# Side-chain swaps in a minibinder against a DUF6593 domain-containing protein

The target was a DUF6593 domain-containing protein from Agaricomycetes incertae sedis.

Target sequence: MPQNESSKPPRQKLMLTTTSLRNVVLANKSDVIYYEVITPKWARDRTTISRLDPNTRQFDVIGEMKNDGDGKAEEVRLYGGAGVSAHRFLEGGLEPDTAGMKRAAFIGKDGKKYTWRANRRQLELVREDMSEDEPVAVYHREKRHAAMLRMSRHPYLEVDPAAMDTLDSLIVSFLLIERRRRDGRL

Starting minibinder: MTLEEGAKLVKSILSDESISYKTKRKAFDQIFDEILDDDDDDDDDDKNEILVYLYRLVSRYFANKRNQ

A model of the two together, with the target as the first chain:
């Protein structure tokens, strides 16, 4: 159907300052997208996720995680709402599928189901109504094969425009699924 | 480059009005890369908290320059 082939917004590359999931910045190159994840040393039972509004220059706390004594997330709260167990917010992950990938899913702000697919080498997000061959987010912890020459050592999260309306939930769910992956629960 | 060396350099560049914003951005990218190249543990909470602070300073600087 020929019609306005307006440029899609480009995919966003969110650089992480480190691989830390407790104290890290996720931001694109222009800093229009900017998230802070903070877990103070004096209050390790809570991780706060904040987004910088580029117009007001104020941080909005978009999410909070309550952590147990082992640092695992017990509860998630979005936008100051009611707390939900982390397992209910991001459901699944116990049994690998036929391709050996474990899956855990959340409902985005847009009401669509998003599923993280994970193994030890890959972490990708698929949207229920899109092809599994076209993930809407991919986490690159390090590009060791290429980084030895001239690449940034920053890990990054690549996000497709199709997921940008639920970016806050995407970031929070990423923190949950990557913690599970590192803990060997995935 | 150590985190302390990098922090001092970032603050120095931020205050130097003779450096263009494009050159500042390139310099900050390089400084952060060199801090990460220094043999540091990702689980070092002290380092990571300081890095969040430095990234915030840089991000706010460029947002403020857009508004001038």
């Amino acid at each position: 159907m020929p019609q306005n082939e307006s440029s899609k917004p480009p995919r966003q590359k969110l650089m992480l300052t480190t691989t830390s999931l407790r104290n890290v910045v996720l931001a694109n190159k222009s800093d229009v997208i900017y998230y802070e994840v903070i877990t103070p040393k004096w209050a390790r039972d809570r991780t706060t996720i904040s987004r910088l509004d580029p117009n007001t220059r104020q941080f909005d706390v978009i999410g909070e995680m309550k952590n147990d004594g082992d640092g695992k997330a017990e509860e998630v709260r979005l936008y100051g709402g009611a707390g939900v167990s982390a397992h209910r917010f991001l459901e699944g992950g116990l049994e690998p599928d036929t391709a050996g990938m474990k899956r855990a899913a959340f409902i985005g702000k847009d009401g669509k189901k998003y599923t993280w697919r994970a193994n030890r080498r890959q972490l990708e997000l698929v949207r229920e109504d899109m092809s599994e061959d076209e993930p809407v987010a991919v986490y690159h912890r390090e590009k060791r094969h290429a980084a030895m020459l001239r690449m940034s050592r920053h890990p990054y999260l690549e996000v497709d425009p199709a997921a940008m309306d639920t970016l806050d939930s995407l970031i929070v769910s990423f923190l949950l699924i990557e913690r599970r992956r590192r803990d060997g629960r995935l | 480059m150590t985190l302390e060396e990098g922090a001092k350099l970032v603050k120095s560049i931020l205050s130097d009005e003779s450096i263009s914003y494009k050159t500042k951005r390139k310099a900050f990218d390089q400084i952060f890369d060199e801090i990460l190249d220094d043999d540091d543990d990702d689980d070092d909470d002290d380092k990571n908290e300081i890095l969040v602070y430095l990234y915030r300073l840089v991000s706010r600087y460029f947002a403020n320059k857009r508004n001038q």

All structures and binding changes were computational predictions, not laboratory measurements.

## Helix 3 and the surface around target Lys41 and Asn23

Trial 1 introduced p.Glu4Lys and p.Asp46Glu into the starting binder, and predicted binding was essentially unchanged. Position 4, in helix 1, had no persistent target contact with either residue. In helix 3, Glu46 preserved the salt bridge that Asp46 had made with target Lys41, suggesting that either length of acidic side chain could serve.

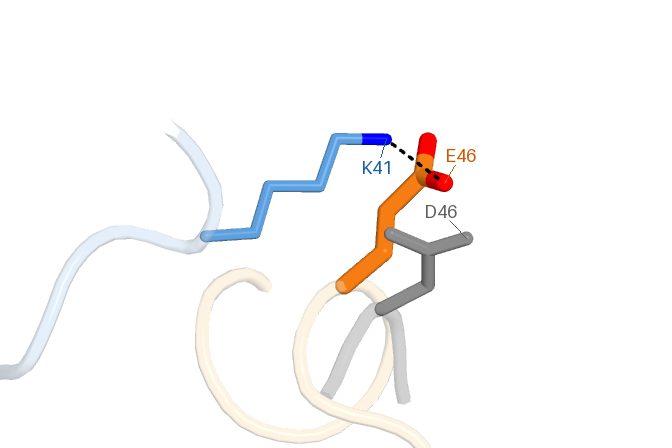
The p.Asp46Glu swap beside target Lys41, with the old side chain in gray, the new one in orange and target residues in blue. Here and below, any dashes link polar atoms that lie close in one sampled model; only those that persist from model to model count as bonds in the text.

In trial 2, p.Leu51Pro ranked lower than the starting design. Leu51 had only grazed target Thr18, yet the variant could not be placed reliably on the target. Proline lacks the amide hydrogen that a helix needs for its backbone hydrogen bonds, so distortion of helix 3 was the likely cause.

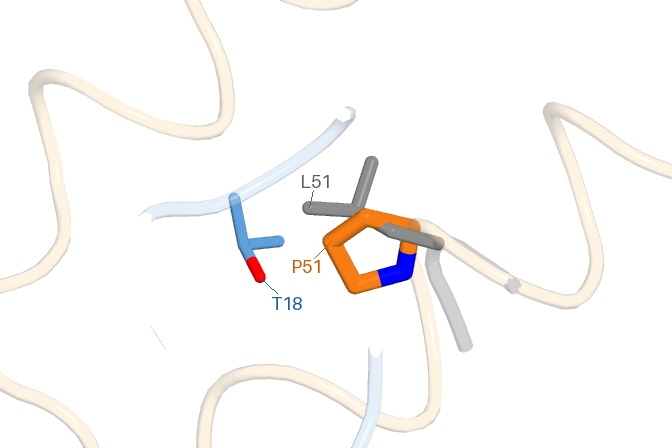
The p.Leu51Pro swap near target Thr18.

Trial 3 paired p.Tyr21Asn with p.Asn48Ser and left the ranking about the same. Position 21, in helix 2, did not steadily engage the target before or after. Ser48 rested against target Asn23 as Asn48 had, so a smaller polar residue appeared acceptable there.

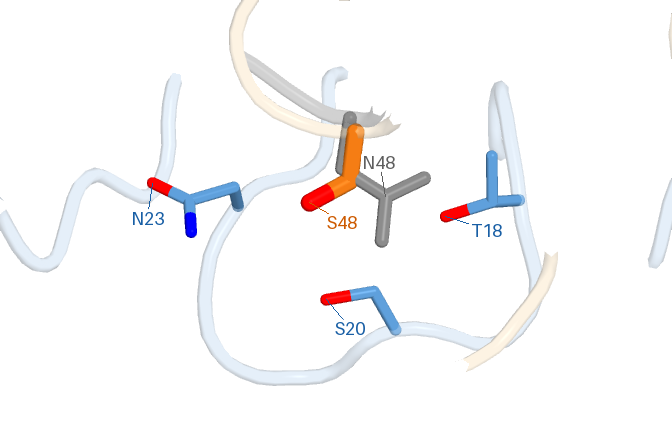
The p.Asn48Ser swap with target Thr18, Ser20 and Asn23.

The swaps of trial 4, p.Leu51Met and p.Asn64Gly, were neither favored nor disfavored. Met51 gave up the marginal contact with target Thr18, while Gly64, like Asn64, only brushed target Arg57. A backbone hydrogen bond from binder Asp43 to target Arg22 also disappeared, at no evident cost.

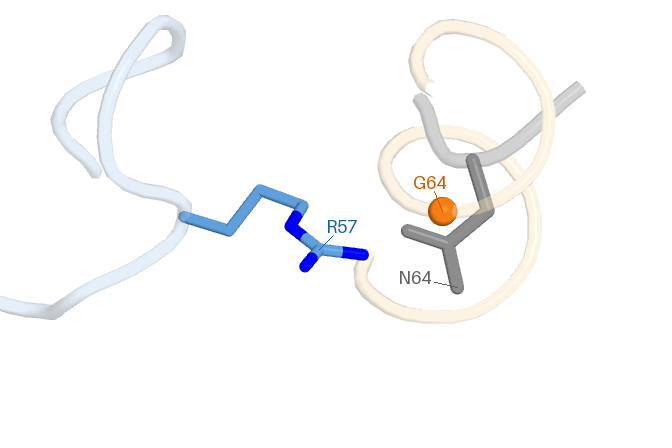
The p.Asn64Gly swap beside target Arg57.

## Polar contacts with target Glu36, Arg22 and Asn23

Trial 5 combined p.Asp43Leu with p.Arg56Val, and predicted binding was reduced. Binder Arg56 had formed a salt bridge with target Glu36, made a backbone hydrogen bond to Tyr34 and lain against Phe59; the variant had no dependable binding mode. Because the bond from loop residue Asp43 had seemed dispensable in trial 4, replacing the long, charged arginine with a short valine was the more plausible cause, although neither swap was tested alone.

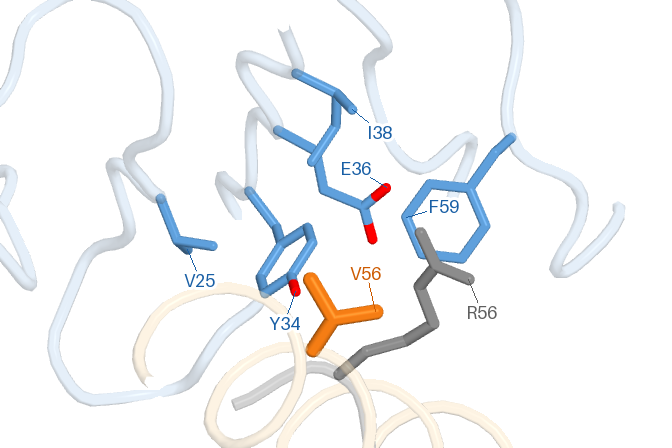
The p.Arg56Val swap among target Val25, Tyr34, Glu36, Ile38 and Phe59.

In trial 6, p.Asn48Leu with p.Asn64Gln was disfavored by the calculation. Asn48 had sat against target Asn23 and Asn64 had skimmed target Arg57, but the new complex was too uncertain to assign contacts. Leucine may have suited the polar surroundings of position 48 poorly, though a contribution from Gln64 could not be excluded.

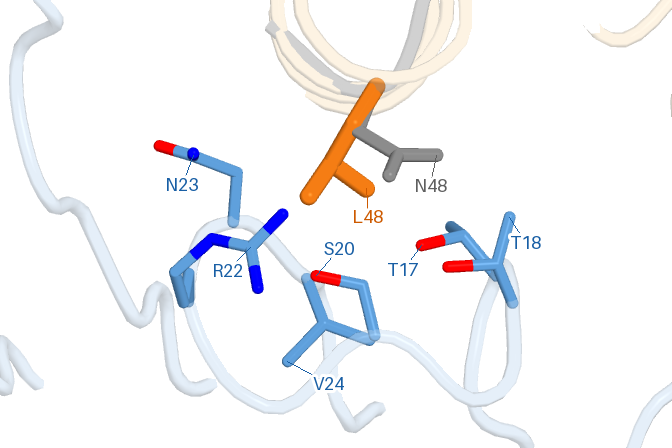
The p.Asn48Leu swap, overlaid on the earlier design's pose, near target Thr18, Ser20, Arg22 and Asn23.

Trial 7, comprising p.Asp45His and p.Asn48Arg, was inferior by the score. Binder Asp45 had formed salt bridges with target Arg22 and Arg44, and no reliable arrangement emerged for the variant. Removing an acid and adding a bulky cation near this basic patch could each have been harmful.

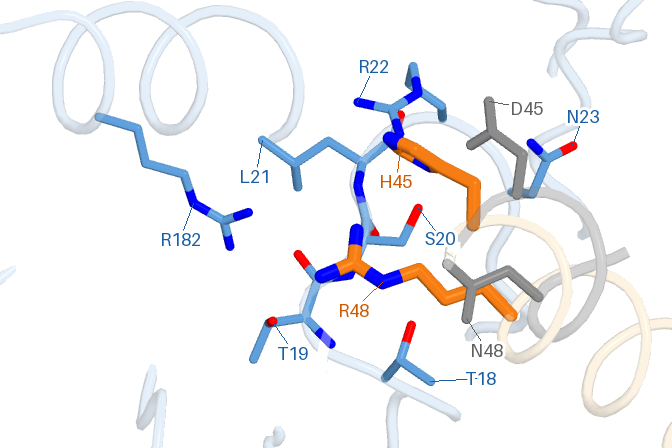
The p.Asp45His and p.Asn48Arg swaps, overlaid on the earlier design's pose, near target Ser20, Arg22 and Asn23.

## The two ends of helix 3

Trial 8 tested p.Asn64Asp alone, and predicted binding stayed about level, leaving the starting design as the running best. Where Asn64 had scarcely reached target Arg57, Asp64 lay against it and formed a salt bridge. The added pairing brought no clear benefit, perhaps because water competes well for charges at the edge of an interface.

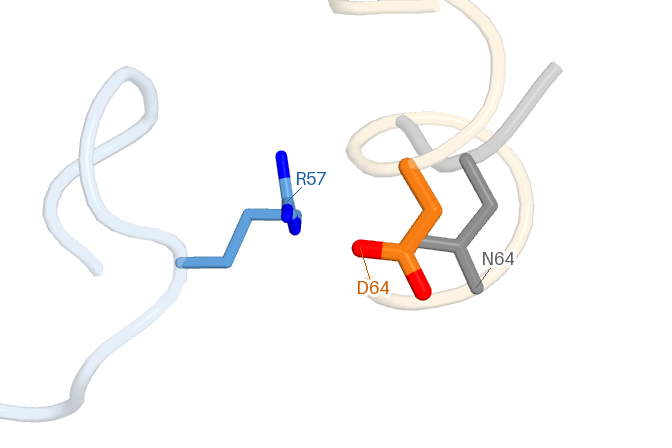
The p.Asn64Asp swap beside target Arg57.

With p.Glu49Arg and p.Ala63Ile, trial 9 ranked higher and became the running best. Glu49 had touched only target Asn23. Arg49 kept that contact, extended to Pro40 and Lys41, and hydrogen-bonded to the backbone of Thr39. At the other end of the helix, the larger Ile63 leaned on target Arg57, which alanine had hardly reached. Either swap could have supplied the gain, which came despite loss of the bond between binder Asp43 and target Arg22. Both were carried forward.

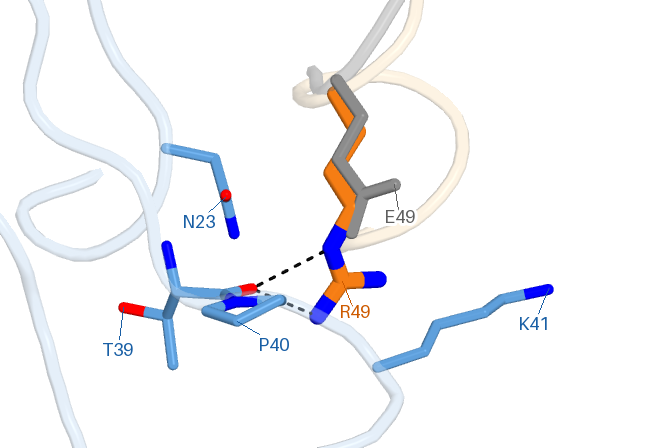
The p.Glu49Arg swap with target Asn23, Thr39, Pro40 and Lys41.

## The target loops around Pro40, Lys29 and Thr18

Trial 10 introduced p.Arg49Tyr and p.Leu51Phe, which together were expected to reduce affinity sharply. Tyr49 contacted target Asn23, Ile38, Pro40 and Trp42, but lost arginine's hydrogen bond to Thr39 and its contact with Lys41. Phe51 settled against target Thr17 and Thr18, while binder Asn48 and Arg56 gained packing with target Thr18 and Glu36, respectively. More extensive packing was therefore no guarantee of a better prediction. The lost hydrogen bond or the strain of fitting rigid rings may have outweighed it.

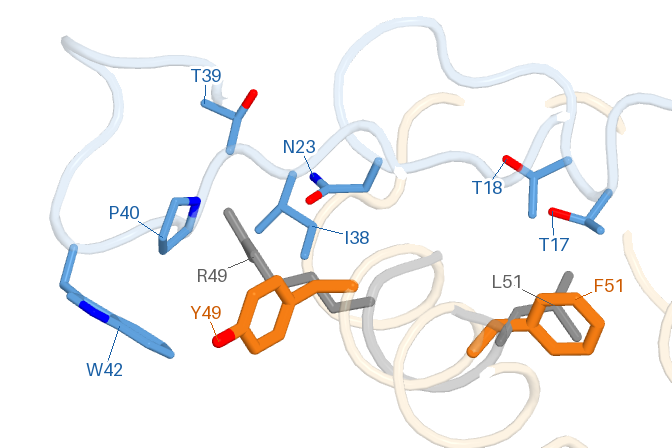
The p.Arg49Tyr and p.Leu51Phe swaps with target Thr17, Thr18, Asn23, Ile38, Thr39, Pro40 and Trp42.

In trial 11, p.Arg25Met with p.Asp42Thr ranked far lower than the running best. Arg25, in helix 2, had made only glancing contact with target Lys29 and Asp31, as had loop residue Asp42 with target Thr19. The variant could not be positioned with confidence. Such light contacts did not explain so large a decline, although both swaps removed charges that might have acted over longer distances.

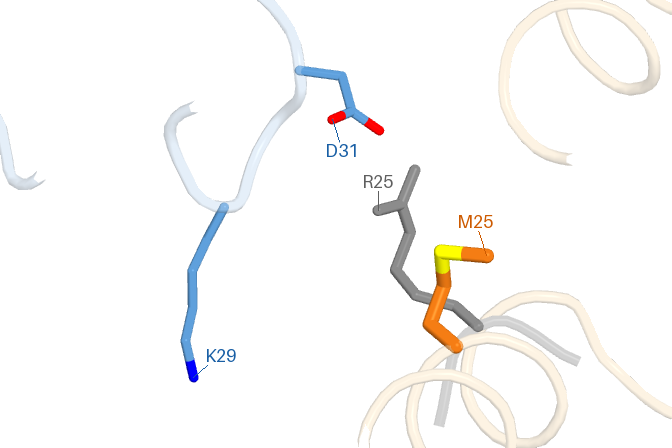
The p.Arg25Met swap, overlaid on the earlier design's pose, near target Lys29 and Asp31.

The single swap of trial 12, p.Leu51Ile, made no appreciable difference to predicted binding and was not retained. Isoleucine exchanged a faint contact with target Thr18 for packing against Thr17. As with methionine earlier, a nonpolar residue of similar size seemed adequate at this peripheral position.

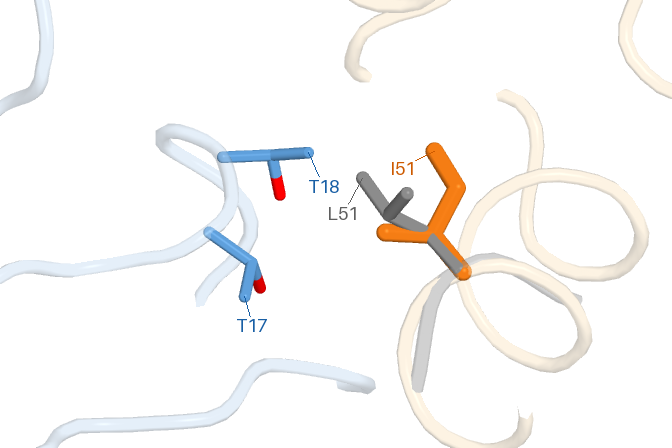
The p.Leu51Ile swap beside target Thr17 and Thr18.

Trial 13 tested p.Asn48Tyr, which the calculation strongly disfavored. Asn48 had fitted against target Asn23, whereas tyrosine left the binder without a trustworthy placement. Serine had been tolerated here, and the pairs containing leucine or arginine had ranked lower, so the results together suggested a confined site suited to small polar side chains.

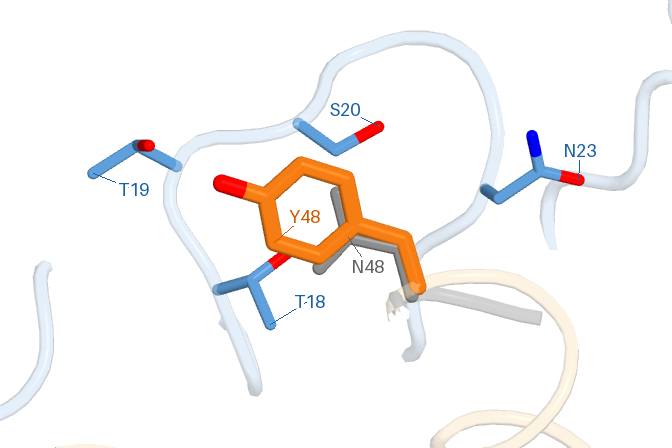
The p.Asn48Tyr swap among target Thr18, Thr19, Ser20 and Asn23.

## The target strands bearing Leu52, Val25 and Arg57

In trial 14, p.Arg60Leu improved predicted binding and joined the running best. Arg60, in helix 3, had made only slight contact with target Phe59. Leu60 instead nestled against target Leu52, and binder Asn64 gained packing against target Arg57. A compact hydrophobic side chain probably matched this nonpolar patch better than a long, charged one.

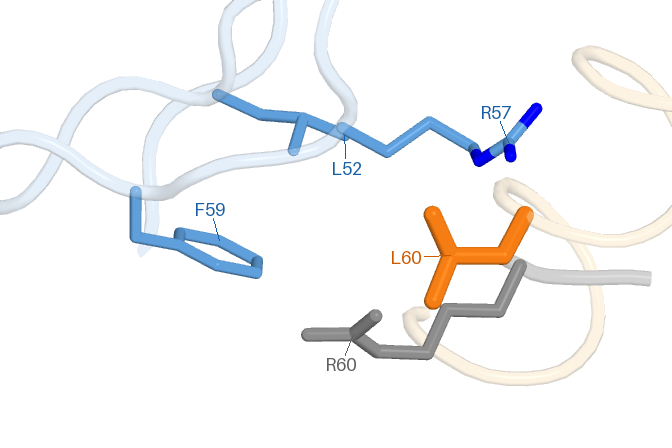
The p.Arg60Leu swap with target Leu52, Arg57 and Phe59.

Trial 15 combined p.Tyr55His with p.Asn64Asp and was superior by the score, so both swaps were kept. His55 retained tyrosine's packing against target Thr17 and Val25 but lost its hydrogen bond to target His154. Asp64 stayed against target Arg57, with a salt bridge replacing a hydrogen bond. The neutral result for Asp64 in trial 8 might point to His55, but the neighboring Leu60 and Ile63 had been absent then, so the gain could not be assigned to either swap.

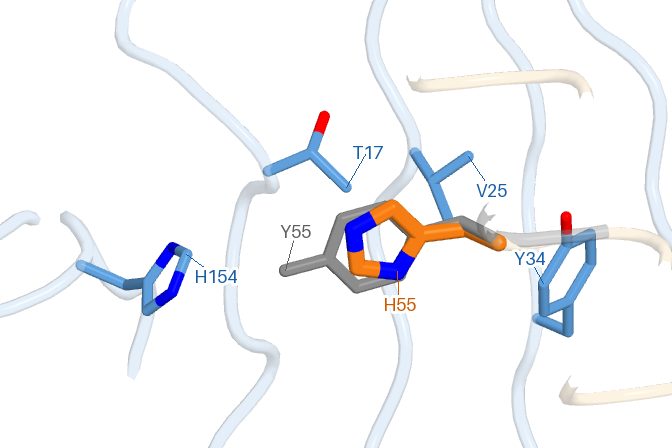
The p.Tyr55His swap with target Thr17, Val25, Tyr34 and His154.

## The interface as a whole

The overall best design carried p.Glu49Arg, p.Tyr55His, p.Arg60Leu, p.Ala63Ile and p.Asn64Asp. It ranked far higher than the starting design, and its interface was predicted with confidence.

Final minibinder: MTLEEGAKLVKSILSDESISYKTKRKAFDQIFDEILDDDDDDDDDDKNRILVYLHRLVSLYFIDKRNQ

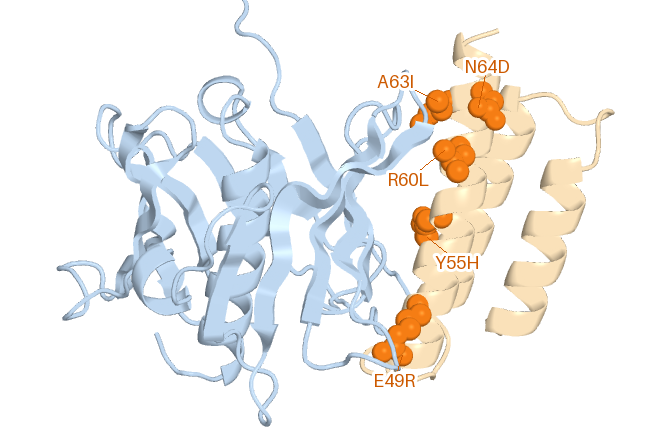
The final complex, with the target in pale blue, the binder in pale orange and side chains that differ from the start as orange spheres.

The predictions favored a binder that laid helix 3 across the target's strands. At its center, Val52 covered target Asn23 to Val25, Glu36 and Ile38, Arg56 paired with target Glu36, and Ser59 hydrogen-bonded to target Asp31. A hydrophobic residue at position 60, facing target Leu52, was the only gain traced to a single swap. Support from paired swaps extended to a long hydrogen-bond donor at 49, a branched nonpolar residue at 63, histidine at 55 and an acid at 64. Around this core, binder Asp42, Asp45 and Asp46 complemented target Lys143, Arg22 and Lys41, respectively, while helix 2 presented Arg25 to target Asp31 and both Asp33 and Leu36 to target His154.

The predictions also favored keeping position 48 small and polar, and tolerated medium-sized nonpolar residues at 51. They disfavored bulk at 48, proline at 51, aromatic rings at 49 and 51 together, and the paired swaps that removed Arg56 with Asp43, Arg25 with Asp42, or Asp45 with Asn48.